The target was a helix-turn-helix transcriptional regulator from Sphingomonadaceae, a member of a broad family of DNA-binding proteins; the chain used may be one domain of it. Its sequence was: MNKVADFDKNAIFAEEALVVDVQIFLNTLMHEKGVSRSDLAKAMGVSRARISQLFSDECTNLTVRLFARAAYALGEKVELDCDHFRLVRERSLSKAMGKAENVWPLWKHVEEEGDKELDVYHDKLLVFLGCEEMEVAA

The binder was a nanobody of 116 residues, numbered sequentially along the chain shown. The starting sequence was: QVQLVESGGGLVRTGGSLRLSCAASGSNFLLAIFKWYRQAPGLQREWIATINVGGKTDYASSVEGRFTGSRENEETVYLYLNNLEPEDTAVYYCEVTILYLHETYWGQGTQVTVSS

The site on the target combined helical residues (H31, E32, K33, D39, K42, A43, Y72, A73 and L74) with loop residues (G34, V35, G75, E76 and K77). It therefore offered small nonpolar surfaces, several charged side chains and exposed backbone. All three binder loops reached it. In CDR1, L30 lay against target K42, L31 against V35, D39 and A43, and I33 against K33. In CDR2, the side chain of N52 hydrogen-bonded to the backbone of E32, while V53 and G54 made backbone-to-backbone hydrogen bonds with K33 and G34. In CDR3, L99 covered K33, L74 and G75, Y100 met A43 and A73, and H102 reached Y72, G75, E76 and K77. Both the structures and the outcomes below were computed, by modelling each complex and judging its interface; nothing was measured.

The first round combined two substitutions, L31Y in CDR1 and L99V in CDR3. In the double variant, the predicted interaction with the target was greatly weakened, and the parent sequence was kept. L31 had rested on target V35, D39 and A43, and L99 on K33, L74 and G75. The model no longer placed either new side chain reliably. Tyrosine is larger and more polar than leucine, and valine is smaller, so both contact patches were probably disturbed. Because the two changes came together, the loss cannot be assigned to either one.

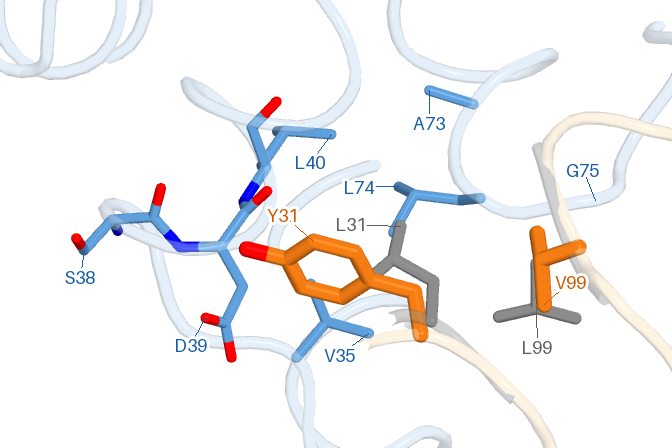
Close-up of L31Y and L99V laid onto the earlier pose, with old side chains in gray, new ones in orange and target residues in blue, including V35, D39, L74 and G75. Throughout, dashed lines are the polar contacts of just the one model drawn; the text goes by what most predictions agree on, which may be fewer bonds.

The next round tested H102N, near the far end of CDR3. H102N was predicted to be a large loss for binding, so the parent sequence stood. The histidine side chain had hydrogen-bonded to the backbone of target Y72 and had also covered Y72, G75, E76 and K77. With asparagine, the predicted complex did not settle into a dependable arrangement. Asparagine is polar too, but it is smaller and has no ring, which may have left too little surface to cover this group of residues.

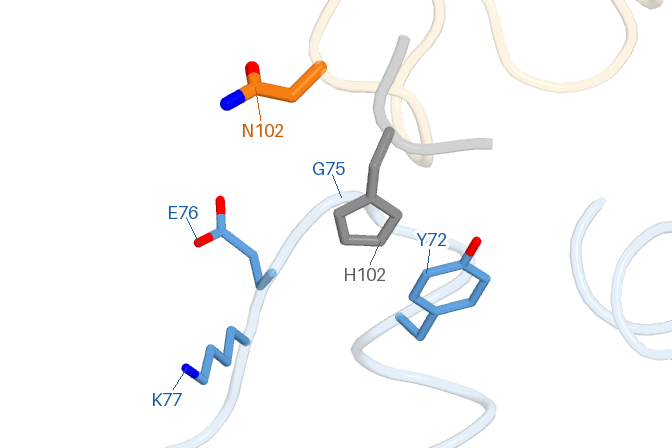
Close-up of H102N beside target residues Y72, G75, E76 and K77.

The same position was then given a branched hydrocarbon side chain, H102I. With H102I, the modelled association of the binder with the target seemed to deteriorate severely, and the substitution was not carried forward. The parent histidine again supplied the side-chain hydrogen bond to the backbone of Y72 and the contacts with Y72, G75, E76 and K77. Isoleucine has bulk but cannot form a side-chain hydrogen bond, a likely handicap here. No trustworthy placement was predicted for it.

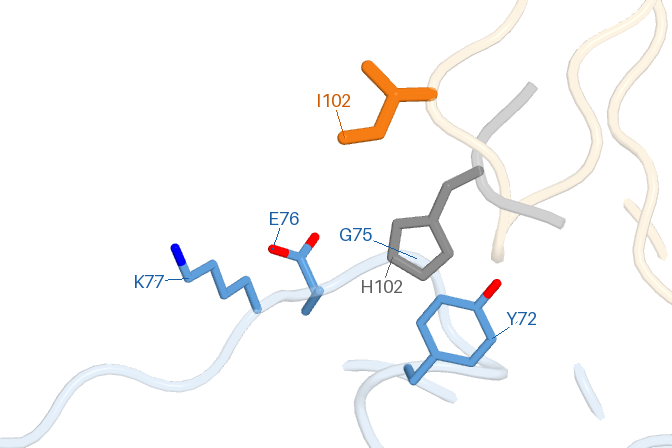
Close-up of H102I beside target residues Y72, G75, E76 and K77.

Attention moved to the CDR3 residue L99 with the single substitution L99H. Relative to the parent sequence, L99H was predicted to make the binder a much poorer one for this target, and leucine was retained. L99 had lain across target K33, L74 and G75, a patch with a nonpolar side chain at its center. The histidine variant gave no reliable binding arrangement. Histidine is more polar than leucine, and that probably suited the contact with L74 less well.

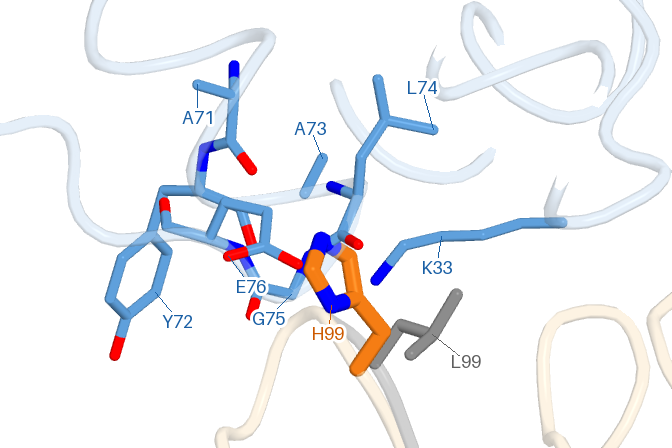
Close-up of L99H laid onto the earlier pose, near target residues K33, L74 and G75.

A longer, positively charged side chain was placed at the same position in L99R. Adding L99R to the binder was predicted to make binding much weaker, and the parent sequence was unchanged. The leucine contacts at stake were the same: target K33, L74 and G75. With arginine, the model could not fix the complex with any certainty. A plausible reason is charge, since arginine and target K33 are both positive and would be expected to repel each other at close range.

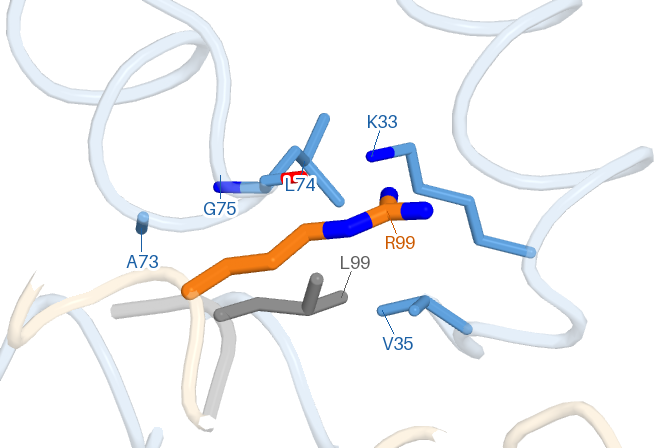
Close-up of L99R laid onto the earlier pose, near target residues K33, L74 and G75.

The following round changed the neighboring CDR3 residue, Y100N. In the Y100N variant, the predicted interaction with the target was strengthened, and this sequence became the new parent. Y100 had touched target A43 and A73, and its backbone had hydrogen-bonded to the backbone of A73. N100 kept all of these contacts. The contact pattern therefore does not explain the gain. It does show that, in the model, the large aromatic ring was not needed to hold this part of the loop against the two alanines.

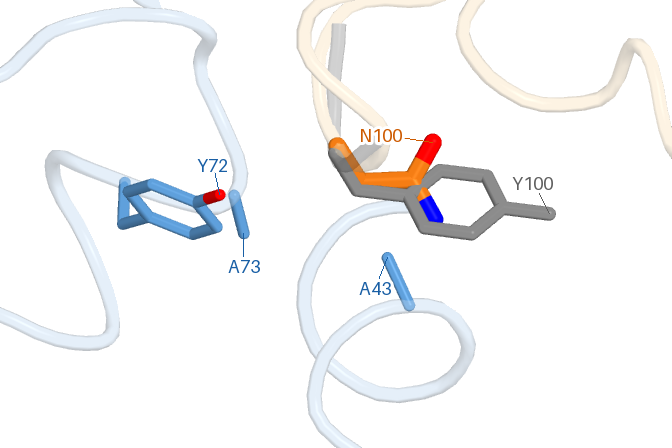
Close-up of Y100N beside target residues A43, Y72 and A73.

With N100 in place, position 102 was revisited by H102G, which removed the side chain altogether. H102G was predicted to be a large loss for binding and was dropped. The parent histidine still made its side-chain hydrogen bond to the backbone of Y72 and its contacts with Y72, G75, E76 and K77. Glycine has no side chain with which to replace any of these, the probable source of the damage. The predicted complex lost its well-defined arrangement.

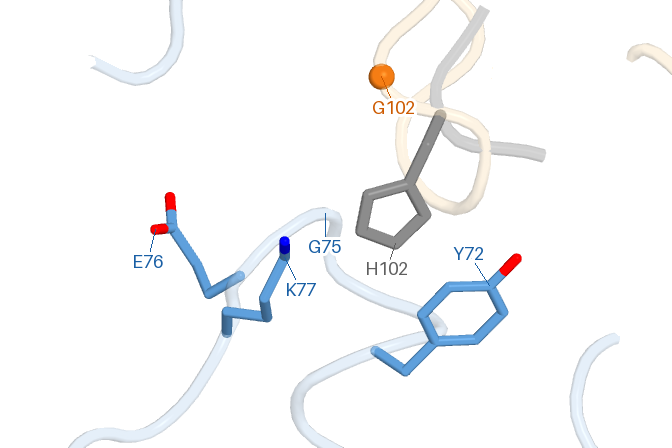
Close-up of H102G beside target residues Y72, G75, E76 and K77.

The next round returned to CDR1 with L31M alone. With L31M, the modelled association with the target seemed to hold at about the same level, so the parent sequence kept its leucine. L31 had rested on target V35, D39 and A43; M31 kept those three neighbors and added L74. The two side chains are both nonpolar and of similar size, which is consistent with the near-equal result. The extra contact with L74 brought no clear predicted benefit.

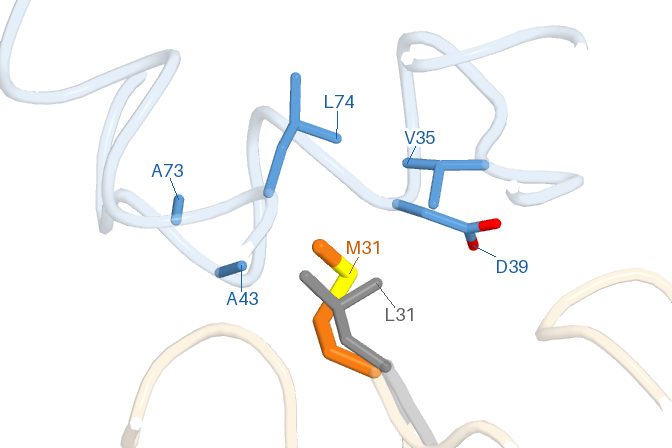
Close-up of L31M beside target residues V35, D39, A43, A73 and L74.

One residue earlier in CDR1, the substitution was L30F. Relative to the parent sequence, L30F was predicted to make the nanobody a better binder of the target, and it was carried forward. L30 had lain against target D39 and K42; F30 kept both and also reached A43. The larger aromatic side chain probably covered more of this helical surface. The change had costs elsewhere: L31 no longer touched A43, and the backbone hydrogen bond between N100 and A73 was no longer seen. The prediction improved despite them.

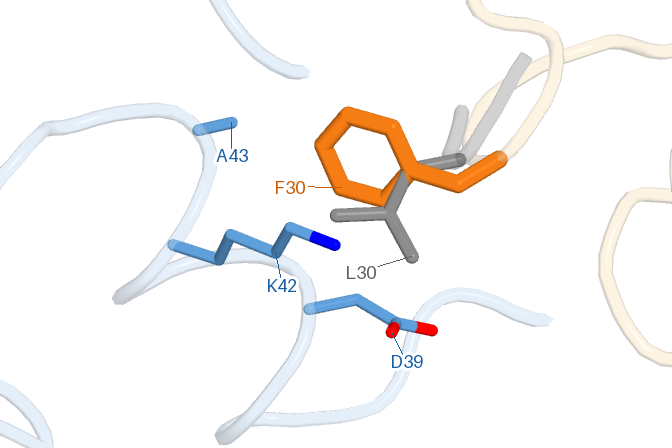
Close-up of L30F beside target residues D39, K42 and A43.

With F30 now in the parent sequence, the CDR3 histidine was exchanged for an acidic residue, H102D. Adding H102D was predicted to make binding much weaker, and histidine stayed. Its side chain had continued to hydrogen-bond to the backbone of Y72 while covering Y72, G75, E76 and K77. Aspartate left the complex without a dependable predicted arrangement. It is smaller than histidine and negatively charged, and its proximity to target E76, also negative, may have been unfavorable.

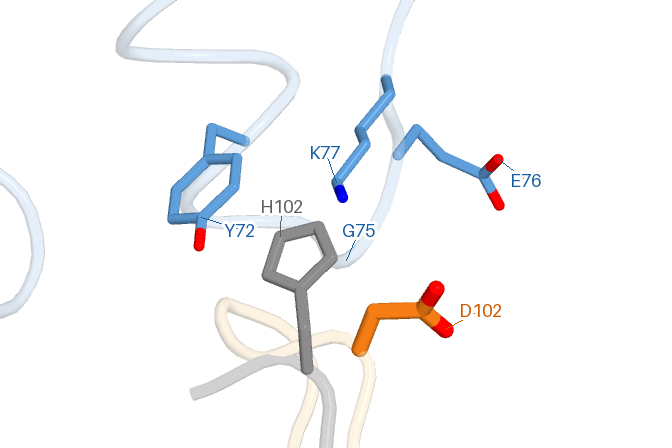
Close-up of H102D laid onto the earlier pose, near target residues Y72, G75, E76 and K77.

Two substitutions were then made together, L31M in CDR1 and G54D in CDR2. In the double variant, the predicted interaction with the target was strengthened, and both changes entered the parent sequence. L31 had been touching only target V35 and D39; M31 met those two and A43. At position 54, the backbone hydrogen bond to the backbone of G34 was preserved, and the aspartate also lay against G34. N100 regained contact with A43 as well. The added contacts fit the improvement, but the pair was not separated on this background, so neither substitution can claim it alone.

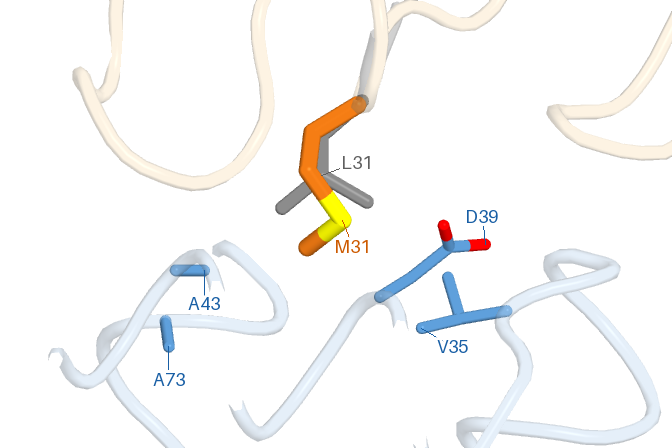
Close-up of the L31M side chain from the L31M and G54D pair, beside target residues V35, D39, A43 and A73.

The next round tested F30T on the updated parent sequence. F30T was predicted to be a loss for binding, a plain one, and phenylalanine was kept. F30 had covered target D39, K42 and A43, whereas T30 held no lasting contact with the target. Threonine is much smaller and more polar, so it probably could not span the same surface. The result agrees with the earlier exchange of leucine for phenylalanine, in which a larger nonpolar side chain was favored.

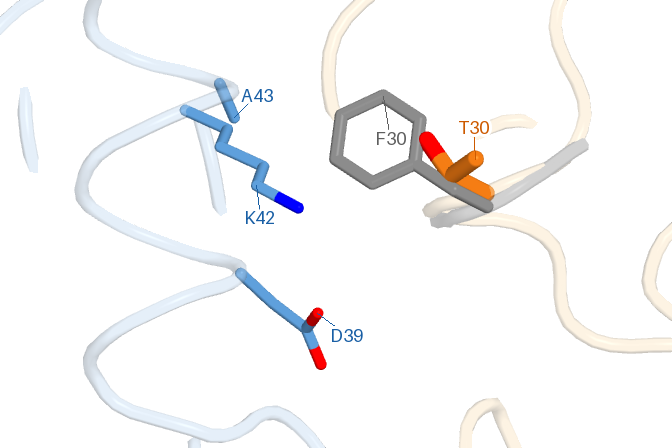
Close-up of F30T beside target residues D39, K42 and A43.

A third CDR1 position was examined with I33F. With I33F, the predicted association with the target seemed to deteriorate plainly, and the parent sequence was retained. I33 had made one side-chain contact, with target K33, and the phenylalanine did not keep it in any stable way. Both residues are nonpolar, so loss of greasy character is not the explanation. The larger, flat ring may simply have fitted this position less well than isoleucine.

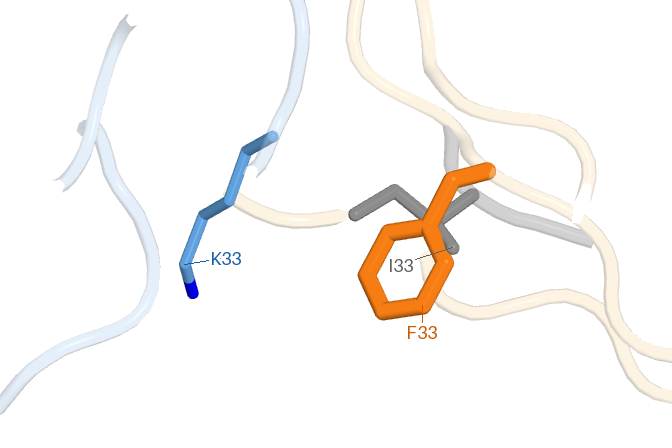
Close-up of I33F beside target residue K33.

Position 99 was tried again, this time with an aromatic side chain, L99Y. Relative to the parent sequence, L99Y was predicted to make a much poorer binder of the target and was not adopted. L99 still lay across K33, L74 and G75. Tyrosine yielded no arrangement that the model could support with confidence. It is larger than leucine and carries a polar hydroxyl group, so added bulk, added polarity or both may have been poorly accommodated there.

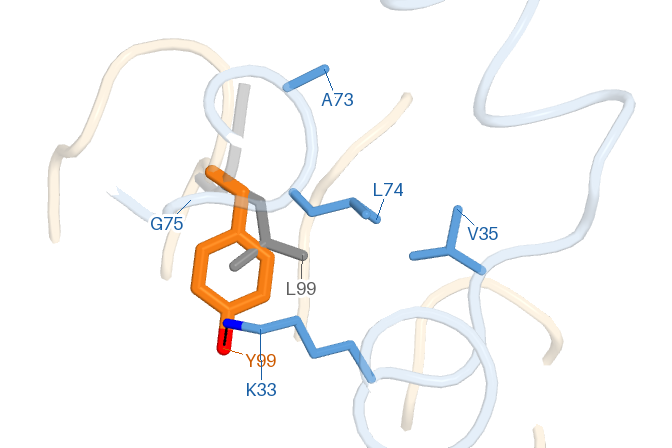
Close-up of L99Y beside target residues K33, V35, A73, L74 and G75.

The CDR2 residue N52 was next replaced in N52H. Adding N52H to the binder was predicted to make binding no different, and the parent asparagine remained. N52 had used its side chain to hydrogen-bond to the backbone of target E32 while resting against K33. H52 did both as well. Asparagine and histidine are both polar and able to hydrogen-bond, which probably accounts for the similar outcome despite their difference in shape.

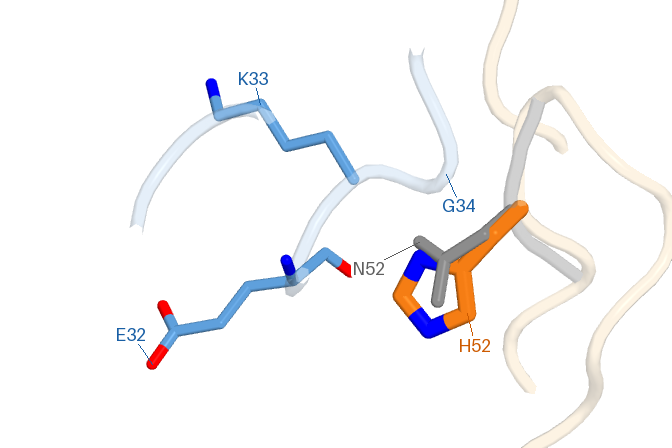
Close-up of N52H beside target residues E32, K33 and G34.

In the same loop, D54F replaced the recently introduced aspartate with a large aromatic residue. In the D54F variant, the predicted interaction with the target was greatly weakened, and aspartate stayed. D54 had hydrogen-bonded through its backbone to the backbone of G34 and had also touched that glycine. With phenylalanine, the model gave no reliable arrangement for the complex. The much bulkier side chain was probably difficult to accommodate beside G34, where both glycine and aspartate had been tolerated.

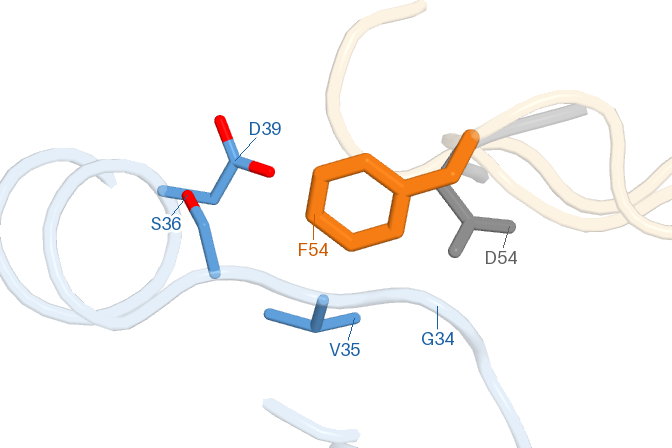
Close-up of D54F laid onto the earlier pose, near target residues G34, V35, S36 and D39.

Position 33 was then given a polar ring in I33H. I33H was predicted to be a loss for binding, again a plain one, and isoleucine was kept. The contact between I33 and target K33 was not maintained by histidine. M31 gained a contact with L74, but this did not offset the predicted decline. Like phenylalanine, histidine replaces a compact branched side chain with a ring, and that shared change may explain why neither suited the position.

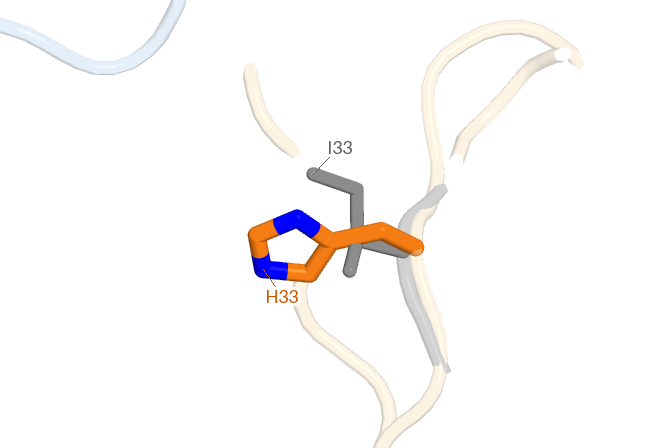
Close-up of I33H with the old binder laid onto the new pose; no target residue is close enough to be drawn.

The best design overall was the parent sequence that combined Y100N, L30F, L31M and G54D. It was predicted to be far better than the starting nanobody, with a confidently modelled interface. Its sequence was: QVQLVESGGGLVRTGGSLRLSCAASGSNFFMAIFKWYRQAPGLQREWIATINVDGKTDYASSVEGRFTGSRENEETVYLYLNNLEPEDTAVYYCEVTILNLHETYWGQGTQVTVSS

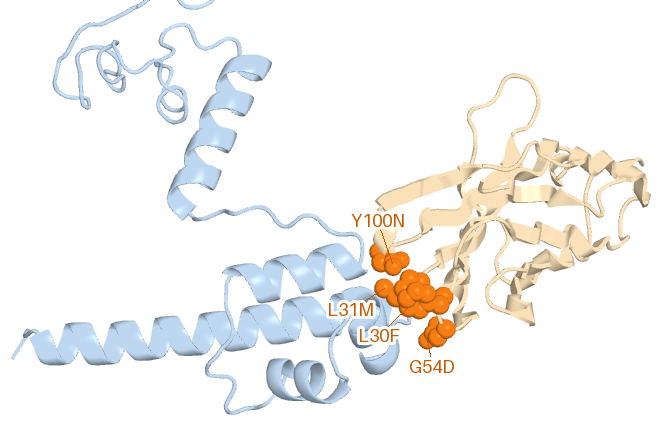
The whole complex, with the target in pale blue, the binder in pale orange and the side chains that differ from the start shown as orange spheres.

Taken together, the predictions favored a binder that covers the nonpolar parts of this site closely while hydrogen-bonding to its exposed backbone. The most demanding positions were in CDR3. Position 102 favored histidine, which joined a side-chain hydrogen bond to the backbone of Y72 with coverage of Y72, G75, E76 and K77; asparagine, isoleucine, glycine and aspartate were all predicted to be much worse. Position 99 favored leucine against K33, L74 and G75. Histidine, arginine and tyrosine each failed there alone, so polar, charged or bulkier replacements are best avoided; valine was tested only alongside L31Y and remains unresolved. At position 100, asparagine was preferred to tyrosine beside A43 and A73, for reasons the contacts do not reveal.

In CDR1, position 30 favored a large nonpolar side chain over D39, K42 and A43, with phenylalanine ahead of leucine and threonine a poor substitute. Position 31 accepted leucine or methionine near V35, D39 and A43; tyrosine was never tested there by itself. Position 33 favored isoleucine against K33 over either ring-bearing replacement. In CDR2, position 52 called for a polar side chain able to hydrogen-bond to the backbone of E32, and asparagine and histidine served about equally. V53, which was never varied, contributed a backbone hydrogen bond to K33 and contacts with G34 and V35. Position 54 favored a small residue beside G34. Aspartate was part of an improved pair, though its own share is unknown, and phenylalanine was strongly disfavored. These are preferences of the model, and whether any of these nanobodies binds the real protein remains to be tested.